# Substitutions in a helical minibinder against HybD peptidase

The surface covered by the binder on HybD peptidase from Dehalococcoides comprised a helical patch, where exposed hydrophobic side chains lay among charged ones, and several adjoining loops. The 81-residue minibinder met this surface with two helices. All structures and changes in binding described here came from computational prediction, and none was measured experimentally.

Target sequence: MDYLPEYCSRPVVVFGCGNILYGDDGFGPAVADYLNTHSRVPSFACVMDVGTAIRELLFNIIISDTKPKVIVLVDAMETGLGVGEMGLLTVDQVSPEKINDFSLHLMPTLNMLKELHADGGVRIDVLAVKPEYIPLEMEQGLTGKVQKAVAETARYIVDTYFSQPLL

Starting binder sequence: SSARRRLLERLKPDFKEELAVVLERIRRTRERYDAVAAGPPGGPEREARLERLRLGIEDLEEIRDEIRGIIIKIEKLLRAM

A model of the two together, with the target as the first chain:
């Protein structure tokens, strides 16, 4: 028997996106790790640290007959909010210009997300924090304000998406 | 179906464009590595920078390989349709 990956079949999918080796770009993975270690992830949800490898996962969802009801993307990106503040964006509010020149993991990703939303009926929620510092060369570690946002964003996810299955 | 075929035909050039961007960034990062390596011998800061550049290149190479794999999968799916 062939098994579908959990992220293709569970109604709630949370992807922690970004590169933990580049400062505040590690926010998404940190939130995913926090959820998996400090909260109860319900059986209808799937939380993954996807790092920079989201492309293959989204492609597999696109070609799958079964799709999630909602995909929650957790990422660091330039926003209109203050540093360390979390905002909720729709797929239409994510701009390629807000993805810096060194962010390789979102360019075809945005087109796949738009297709999932428009034709697949998948709700796409982007939980974005404004980073304080993303270095051009590898330098690990979240800044203090962004580190504080990890637990707060995890709580928001639990309260918003884990309270009951979406229909 | 024709909708799936059209989606795959749209996605393929998107991934090819991203591959070109990744390949250019690898090339430029290798040039930076070579420039630092060709400079005067330095202490721990120089060596740490060389190591960070090397690890960055390895990270980009993994992304390159992921994108190449996706392009191959798209081509196989289109041929099967």
């Amino acid at each position: 028997m062939d098994y579908l990956p959990e992220y293709c079949s569970r109604p709630v999918v949370v992807f922690g996106c970004g590169n933990i080796l580049y400062g505040d770009d590690g926010f998404g993975p940190a939130v995913a790790d926090y959820l998996n270690t400090h909260s109860r992830v319900p059986s209808f949800a799937c939380v993954m640290d996807v790092g920079t490898a989201i492309r293959e996962l989204l492609f597999n969802i696109i070609i799958s007959d079964t799709k999630p009801k909602v995909i929650v993307l957790v990422d660091a990106m330039e926003t209109g909010l203050g540093v360390g503040e979390m905002g909720l964006l729709t797929v239409d509010q994510v701009s390629p210009e807000k993805i810096n020149d060194f962010s390789l993991h979102l360019m075809p990703t945005l087109n796949m997300l738009k297709e999932l939303h428009a034709d697949g009926g998948v709700r796409i929620d982007v939980l974005a924090v404004k980073p304080e510092y993303i270095p051009l060369e590898m330098e690990q570690g979240l800044t203090g304000k962004v580190q504080k946002a990890v637990a707060e964003t995890a709580r928001y996810i639990v309260d918003t998406y884990f309270s009951q299955p979406l229909l | 179906s024709s909708a799936r075929r059209r989606l795959l035909e749209r996605l393929k050039p998107d991934f090819k464009e991203e591959l070109a961007v990744v390949l250019e960034r690898i090339r430029r990062t290798r040039e930076r590595y070579d420039a630092v390596a060709a400079g005067p011998p330095g202490g721990p800061e120089r060596e740490a920078r060389l190591e960070r550049l090397r690890l960055g290149i390895e990270d980009l190479e993994e992304i390159r390989d992921e994108i190449r794999g996706i392009i191959i999968k798209i081509e196989k799916l289109l041929r099967a349709m």

Each variant was made from the running best, initially the starting binder, and compared with it. Substitutions always refer to the binder.

## The helical patch and its flanking loops

The R4K+I70E variant's predicted affinity fell far below that of the running best. Binder I70, in helix 2, had rested against target R55, E56 and F59. The glutamate kept only the contact with E56, bringing two negative charges together, while K4 in helix 1 lost the arginine's hydrogen bond to the backbone of target I63. Repulsion and lost hydrophobic contact were plausible causes, although neither substitution was tested alone.

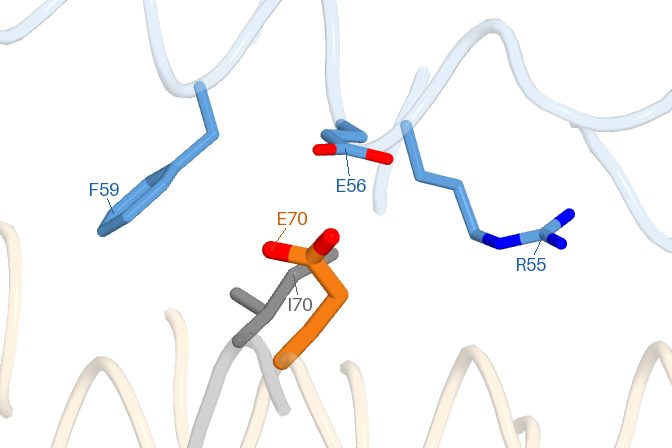
Binder I70E beside target R55, E56 and F59, with the old side chain in gray, the new one in orange and target residues in blue. Throughout, dashed lines are the polar contacts of just the one model drawn; the text goes by what most predictions agree on, which may be fewer bonds.

For this binder, R25E+A48D was predicted to help binding, and both substitutions were carried forward. In helix 1, R25 had hydrogen-bonded to the backbone of target D101 and lain against target F102 and L104, whereas E25 had no persistent partner. Position 48 in helix 2 had none before or after. The contacts therefore did not explain the improvement.

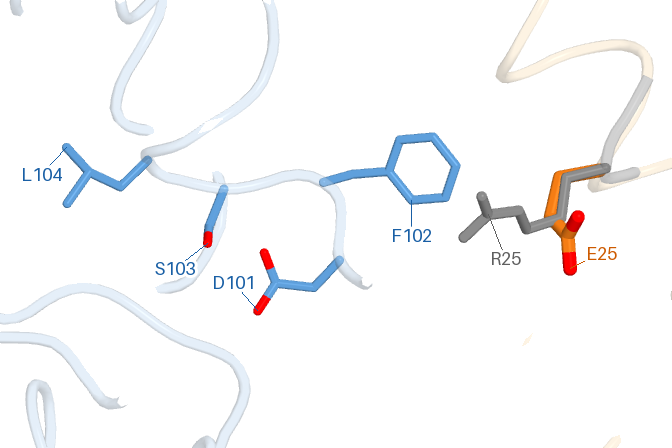
Binder R25E with target D101, F102, S103 and L104.

Computationally, the binder carrying E9Q+G56D bound much less favorably than the running best. Position 9 in helix 1 stayed out of the interface. In helix 2, G56 had only grazed target Y22 and M138, and the aspartate gained a hydrogen bond to Y22. However, binder L11 lost its packing with target F59 and M112, suggesting that the new bond came at the expense of fit elsewhere.

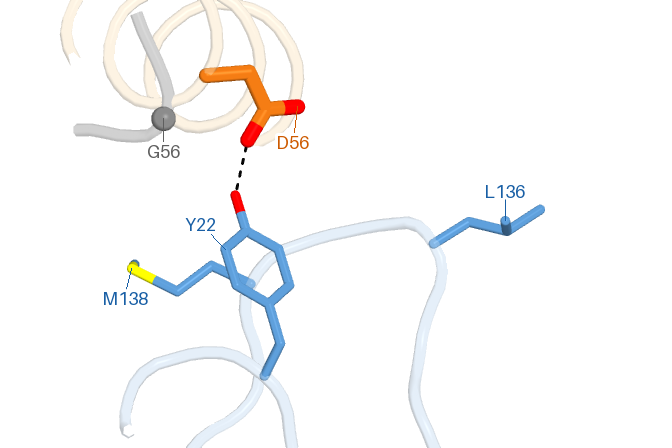
Binder G56D with target Y22, L136 and M138.

In the predictions, E25D+I74V appeared unfavorable to binding when placed in the running best. Neither acidic residue at binder position 25 held a lasting contact, and position 74 in helix 2 touched target F59 as either isoleucine or valine. The smaller valine may have covered the ring less fully, but the contacts showed no clear cause.

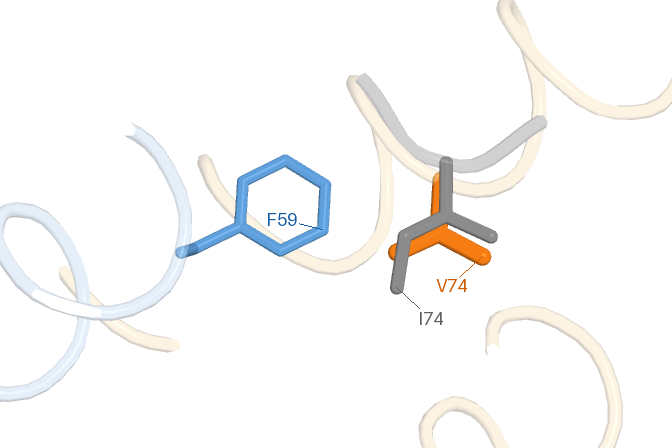
Binder I74V with target F59.

## The surface around target R55 and P108, and the M138 loop

The modelled affinity of the F15Y+R52V variant sank far below that of the running best. Binder F15, in helix 1, had nestled among target R55, P108 and M112. With tyrosine there, the binder sat differently and the ring met target F59 and M112. In helix 2, V52 touched target L136 in place of the arginine's packing and backbone hydrogen bond with target M138. Either the added hydroxyl or the lost loop contact could have unsettled the interface.

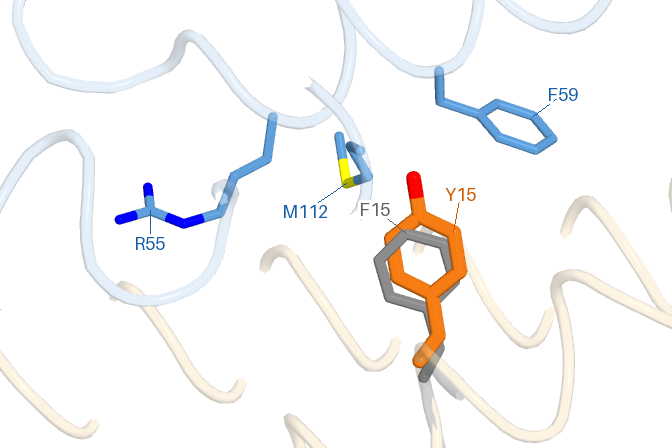
Binder F15Y with target R55, F59 and M112, with the old binder superimposed on the new pose.

F15W+I74V was expected to hinder binding severely. The tryptophan retained the phenylalanine's partners, and V74 still touched target F59, but packing was lost between binder L11 and target M112 and between binder E18 and target R55. Because the earlier variant containing I74V had suffered less, the bulky indole may have added to the damage by crowding its neighbors.

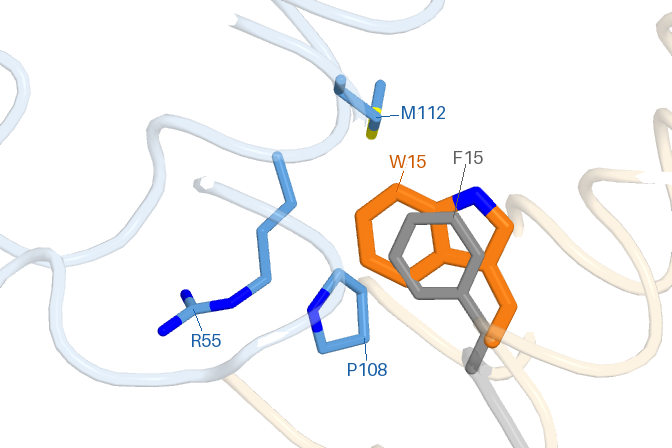
Binder F15W with target R55, P108 and M112.

By computation, the binder with E18Y+R49A bound unfavorably compared with the running best. Salt bridges from E18 in helix 1 to target R55 and from R49 in helix 2 to target E137 both disappeared. Y18 stayed against target P108 and hydrogen-bonded to target N111, A49 had no stable partner, and the binder shifted. The new hydrogen bond apparently did not replace the lost charge pairing.

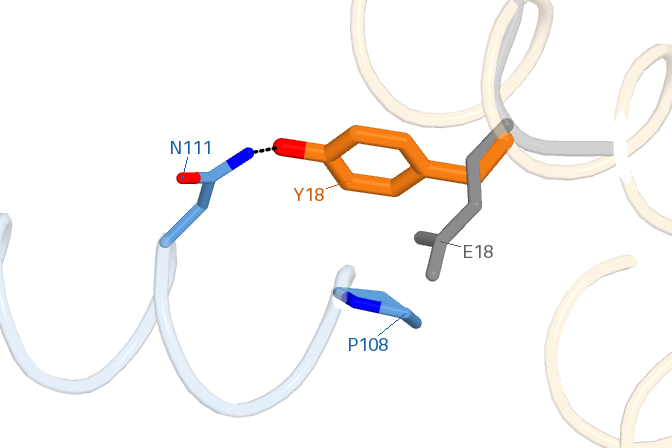
Binder E18Y with target P108 and N111, with the old binder overlaid on the new pose.

Placed in the running best, L7N+E18M seemed detrimental to predicted binding. Binder L7, in helix 1, had lain against target I62 and E115; asparagine hydrogen-bonded to E115 but left I62. M18 kept contact with target R55 and P108 and reached F102 and L106, yet could not form a salt bridge. Wider nonpolar contact may have been a poor exchange for a charge opposite the arginine.

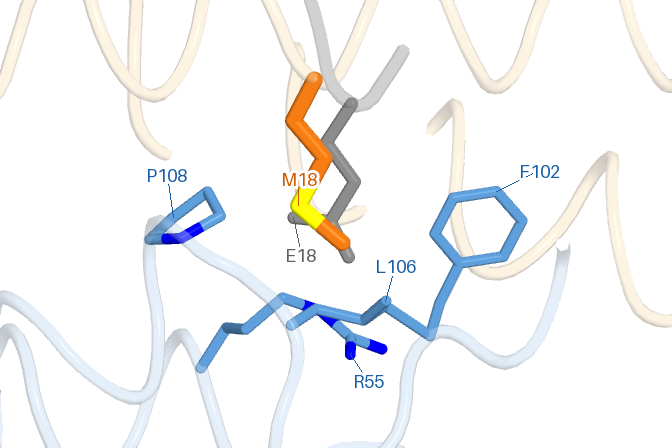
Binder E18M with target R55, F102, L106 and P108.

The L8V+L55Y variant's computed affinity stayed about level with the running best, and the pair was not retained. In helix 1, L8 had contacted target F59, whereas the shorter valine only brushed target I63. In helix 2, tyrosine lay against target M138 as leucine had, suggesting that this loop could accommodate a ring.

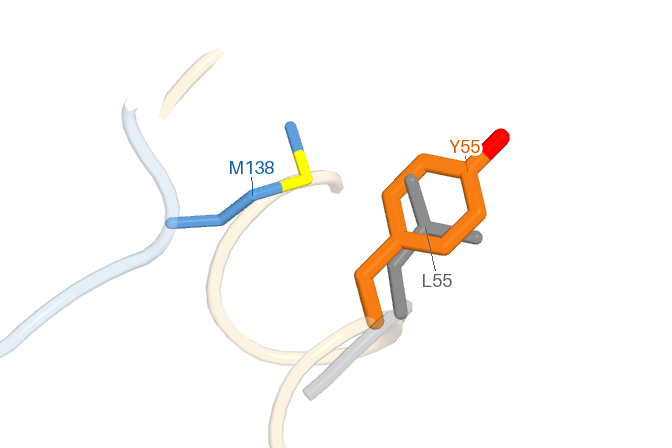
Binder L55Y with target M138.

For this binder, F15N+E18F was predicted to weaken binding. The small, polar N15 scarcely reached target P108 and M112, where the phenylalanine had been seated. F18 gave up the salt bridge to target R55 and lay against target L104, M107 and P108. A ring one turn farther along helix 1 seemingly could not make up for both losses.

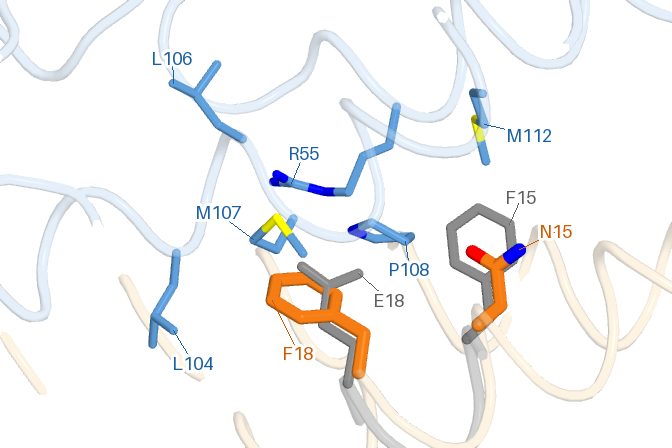
Binder F15N+E18F with target R55, L104, M107, P108 and M112.

## The target helix bearing F59

Computationally, the binder carrying L7H+K73Y bound far less well than the running best. H7 replaced the leucine's packing on target I62 and E115 with a hydrogen bond to E115. In helix 2, Y73 remained against target F59 but lost the lysine's positive charge and its hydrogen bond to target N60. Both changes may have contributed; as with L7N, a polar bond from position 7 accompanied a poorer outcome.

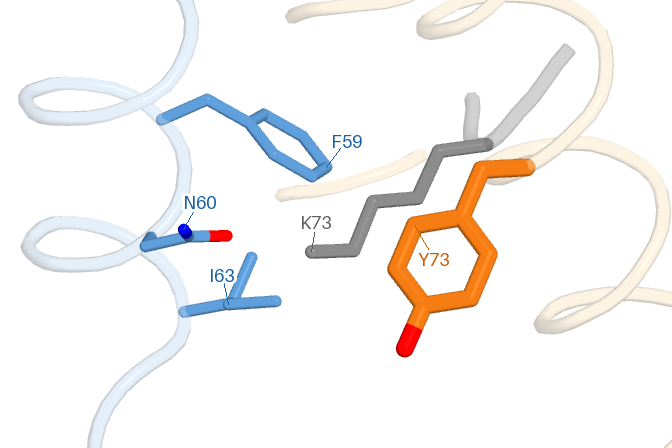
Binder K73Y with target F59, N60 and I63.

In the predictions, L8F+K73R appeared favorable to binding, and this variant became the running best. F8 reached both target F59 and I63, where leucine had met only F59. R73 preserved the lysine's contacts with target F59 and N60 and added a salt bridge to target E56. Nearby, binder R4 gained a hydrogen bond to the backbone of target I62, while binder L11 left F59. Broader hydrophobic coverage and the reach of the guanidinium group could each have helped, but their shares were unresolved.

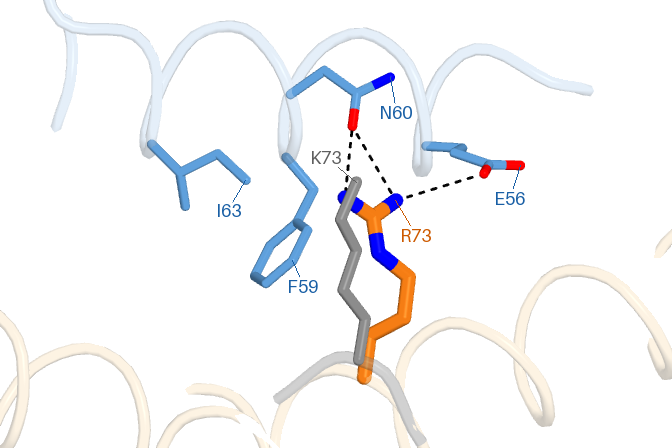
Binder K73R with target E56, F59, N60 and I63.

## The rim of the interface

The R49K+L77N variant's expected affinity dropped below that of the running best. Although still positive, K49 hardly reached target E137, with which the arginine had formed a salt bridge. Near the end of helix 2, N77 lost the leucine's contact with target F59. The result was consistent with a need for reach at position 49, for a nonpolar side chain at 77, or both.

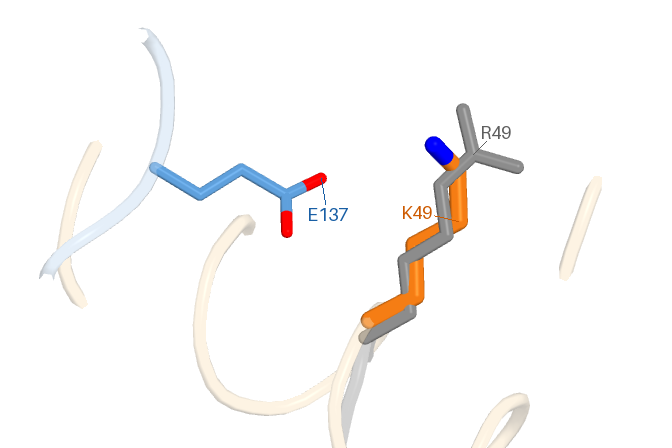
Binder R49K with target E137, with the old binder superimposed on the new pose.

R4M+D59N was computed to be roughly binding-neutral and was not carried forward. M4 lay against target I62, giving up the arginine's backbone hydrogen bond but also removing a positive charge near target K67. In helix 2, N59 kept the hydrogen bond to target N19 and lost contact with target L21. That bond apparently did not require a charge, and the effects at position 4 may have cancelled.

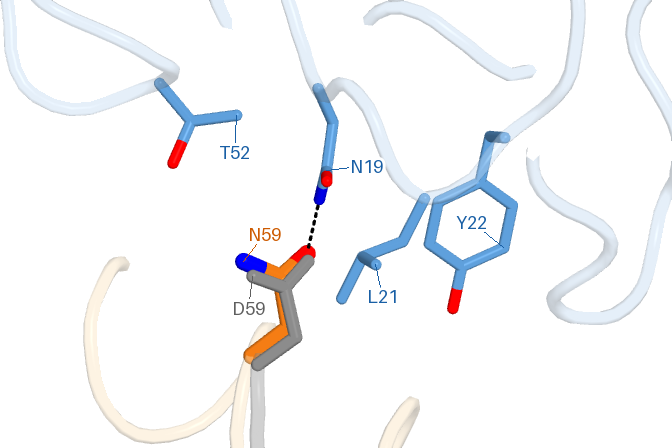
Binder D59N with target N19, L21, Y22 and T52.

As modelled, the binder carrying D14Y+R52A bound less favorably than the running best. In helix 1, D14 had touched target P108 and hydrogen-bonded to target N111, whereas tyrosine merely leaned on N111. A52 still met target M138 but could not bond to its backbone. At one or both sites, simple contact seemed an inadequate substitute for hydrogen bonding.

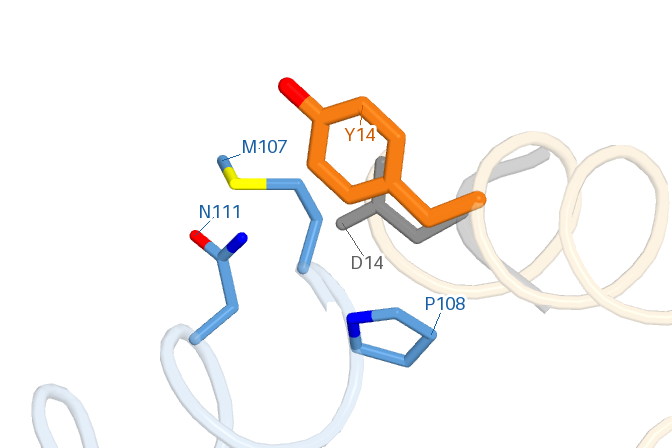
Binder D14Y with target M107, P108 and N111.

## The target-facing side of binder helix 1

Introduced into the running best, F8V+L11D seemed strongly unfavorable to predicted binding. V8 lost the ring's contacts with target F59 and I63. D11 abandoned the leucine's packing on target M112 and placed a carboxylate near target E115. Since valine at position 8 had been tolerated in an earlier background, the aspartate was the likelier main cause, though removing F8 may have added to the loss.

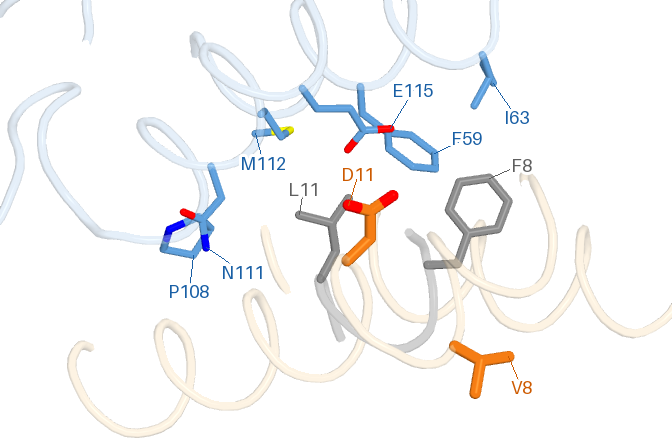
Binder F8V+L11D with target F59, I63, M112 and E115.

The E18Q+R49F variant's affinity was predicted to fall below that of the running best. Q18 hydrogen-bonded to the backbone of target M107 but lost the glutamate's packing and its salt bridge to target R55. F49 touched target E137 without pairing with its charge, a role that binder R32 took up. Every variant replacing E18 or R49 had fared worse, which suggested that their salt bridges mattered, although neither residue was changed alone.

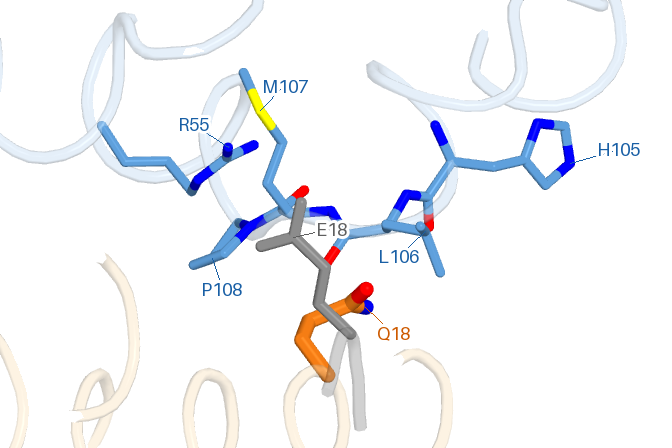
Binder E18Q with target R55, L106, M107 and P108.

For this binder, L11P+F15H was predicted to impair binding greatly. L11 and F15 had together covered target M112, with F15 also meeting target R55 and P108. The variant could not be placed reliably on the target, so its contacts were unknown. Proline lacks the amide hydrogen needed within a helix and may have distorted helix 1, while histidine offered a smaller, more polar ring.

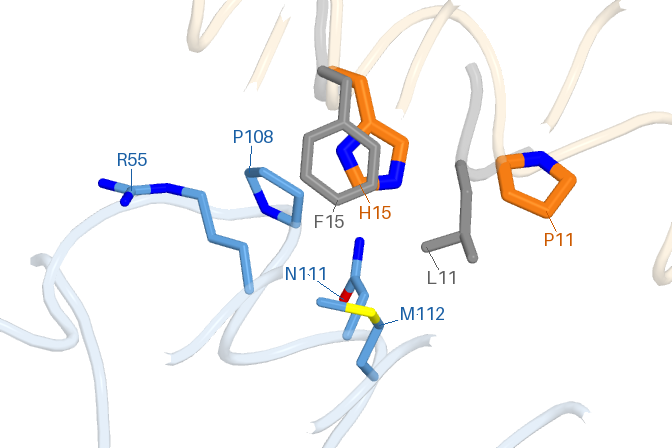
Binder L11P+F15H with target R55, P108, N111 and M112, with the variant overlaid on the earlier design's pose.

## The interface as a whole

The best design overall carried L8F+R25E+A48D+K73R. It was predicted to bind far better than the starting binder, and its interface was modelled with confidence.

Final binder sequence: SSARRRLFERLKPDFKEELAVVLEEIRRTRERYDAVAAGPPGGPEREDRLERLRLGIEDLEEIRDEIRGIIIRIEKLLRAM

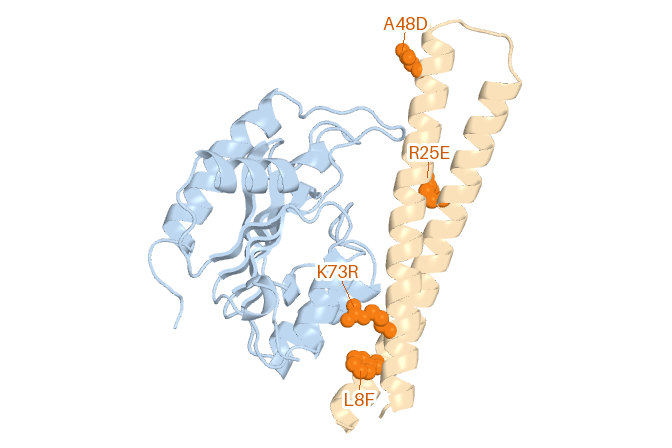
The whole final complex, with the target in pale blue, the binder in pale orange and side chains that differ from the start as orange spheres.

The predictions favored a hydrophobic center, with binder F8, I70, I74 and L77 gathered around target F59, and binder L11 and F15 over target M112. Phenylalanine appeared the best fit at position 15, since variants with larger or more polar replacements all did worse. Nonpolar L7 was likewise preferred to the polar alternatives tried.

Around this center, the predictions favored matched charges and hydrogen bonds: acidic binder E18 and E66 opposite target R55, and binder arginines at 73, 10 and 49 opposite target E56, E115 and E137, respectively. Binder D14 and R52 supplied hydrogen bonds to target N111 and the M138 backbone. Binder positions 4, 55 and 59 seemed more permissive, and the acidic pair at 25 and 48 was favored without any lasting target contact.

Because substitutions came in pairs, these preferences remained inferences. With that limit, the predictions favored avoiding acidic residues at binder positions 11 and 70, close to target E115 and E56, as well as proline within helix 1 and the exchange of the salt bridges at 18 and 49 for uncharged contacts.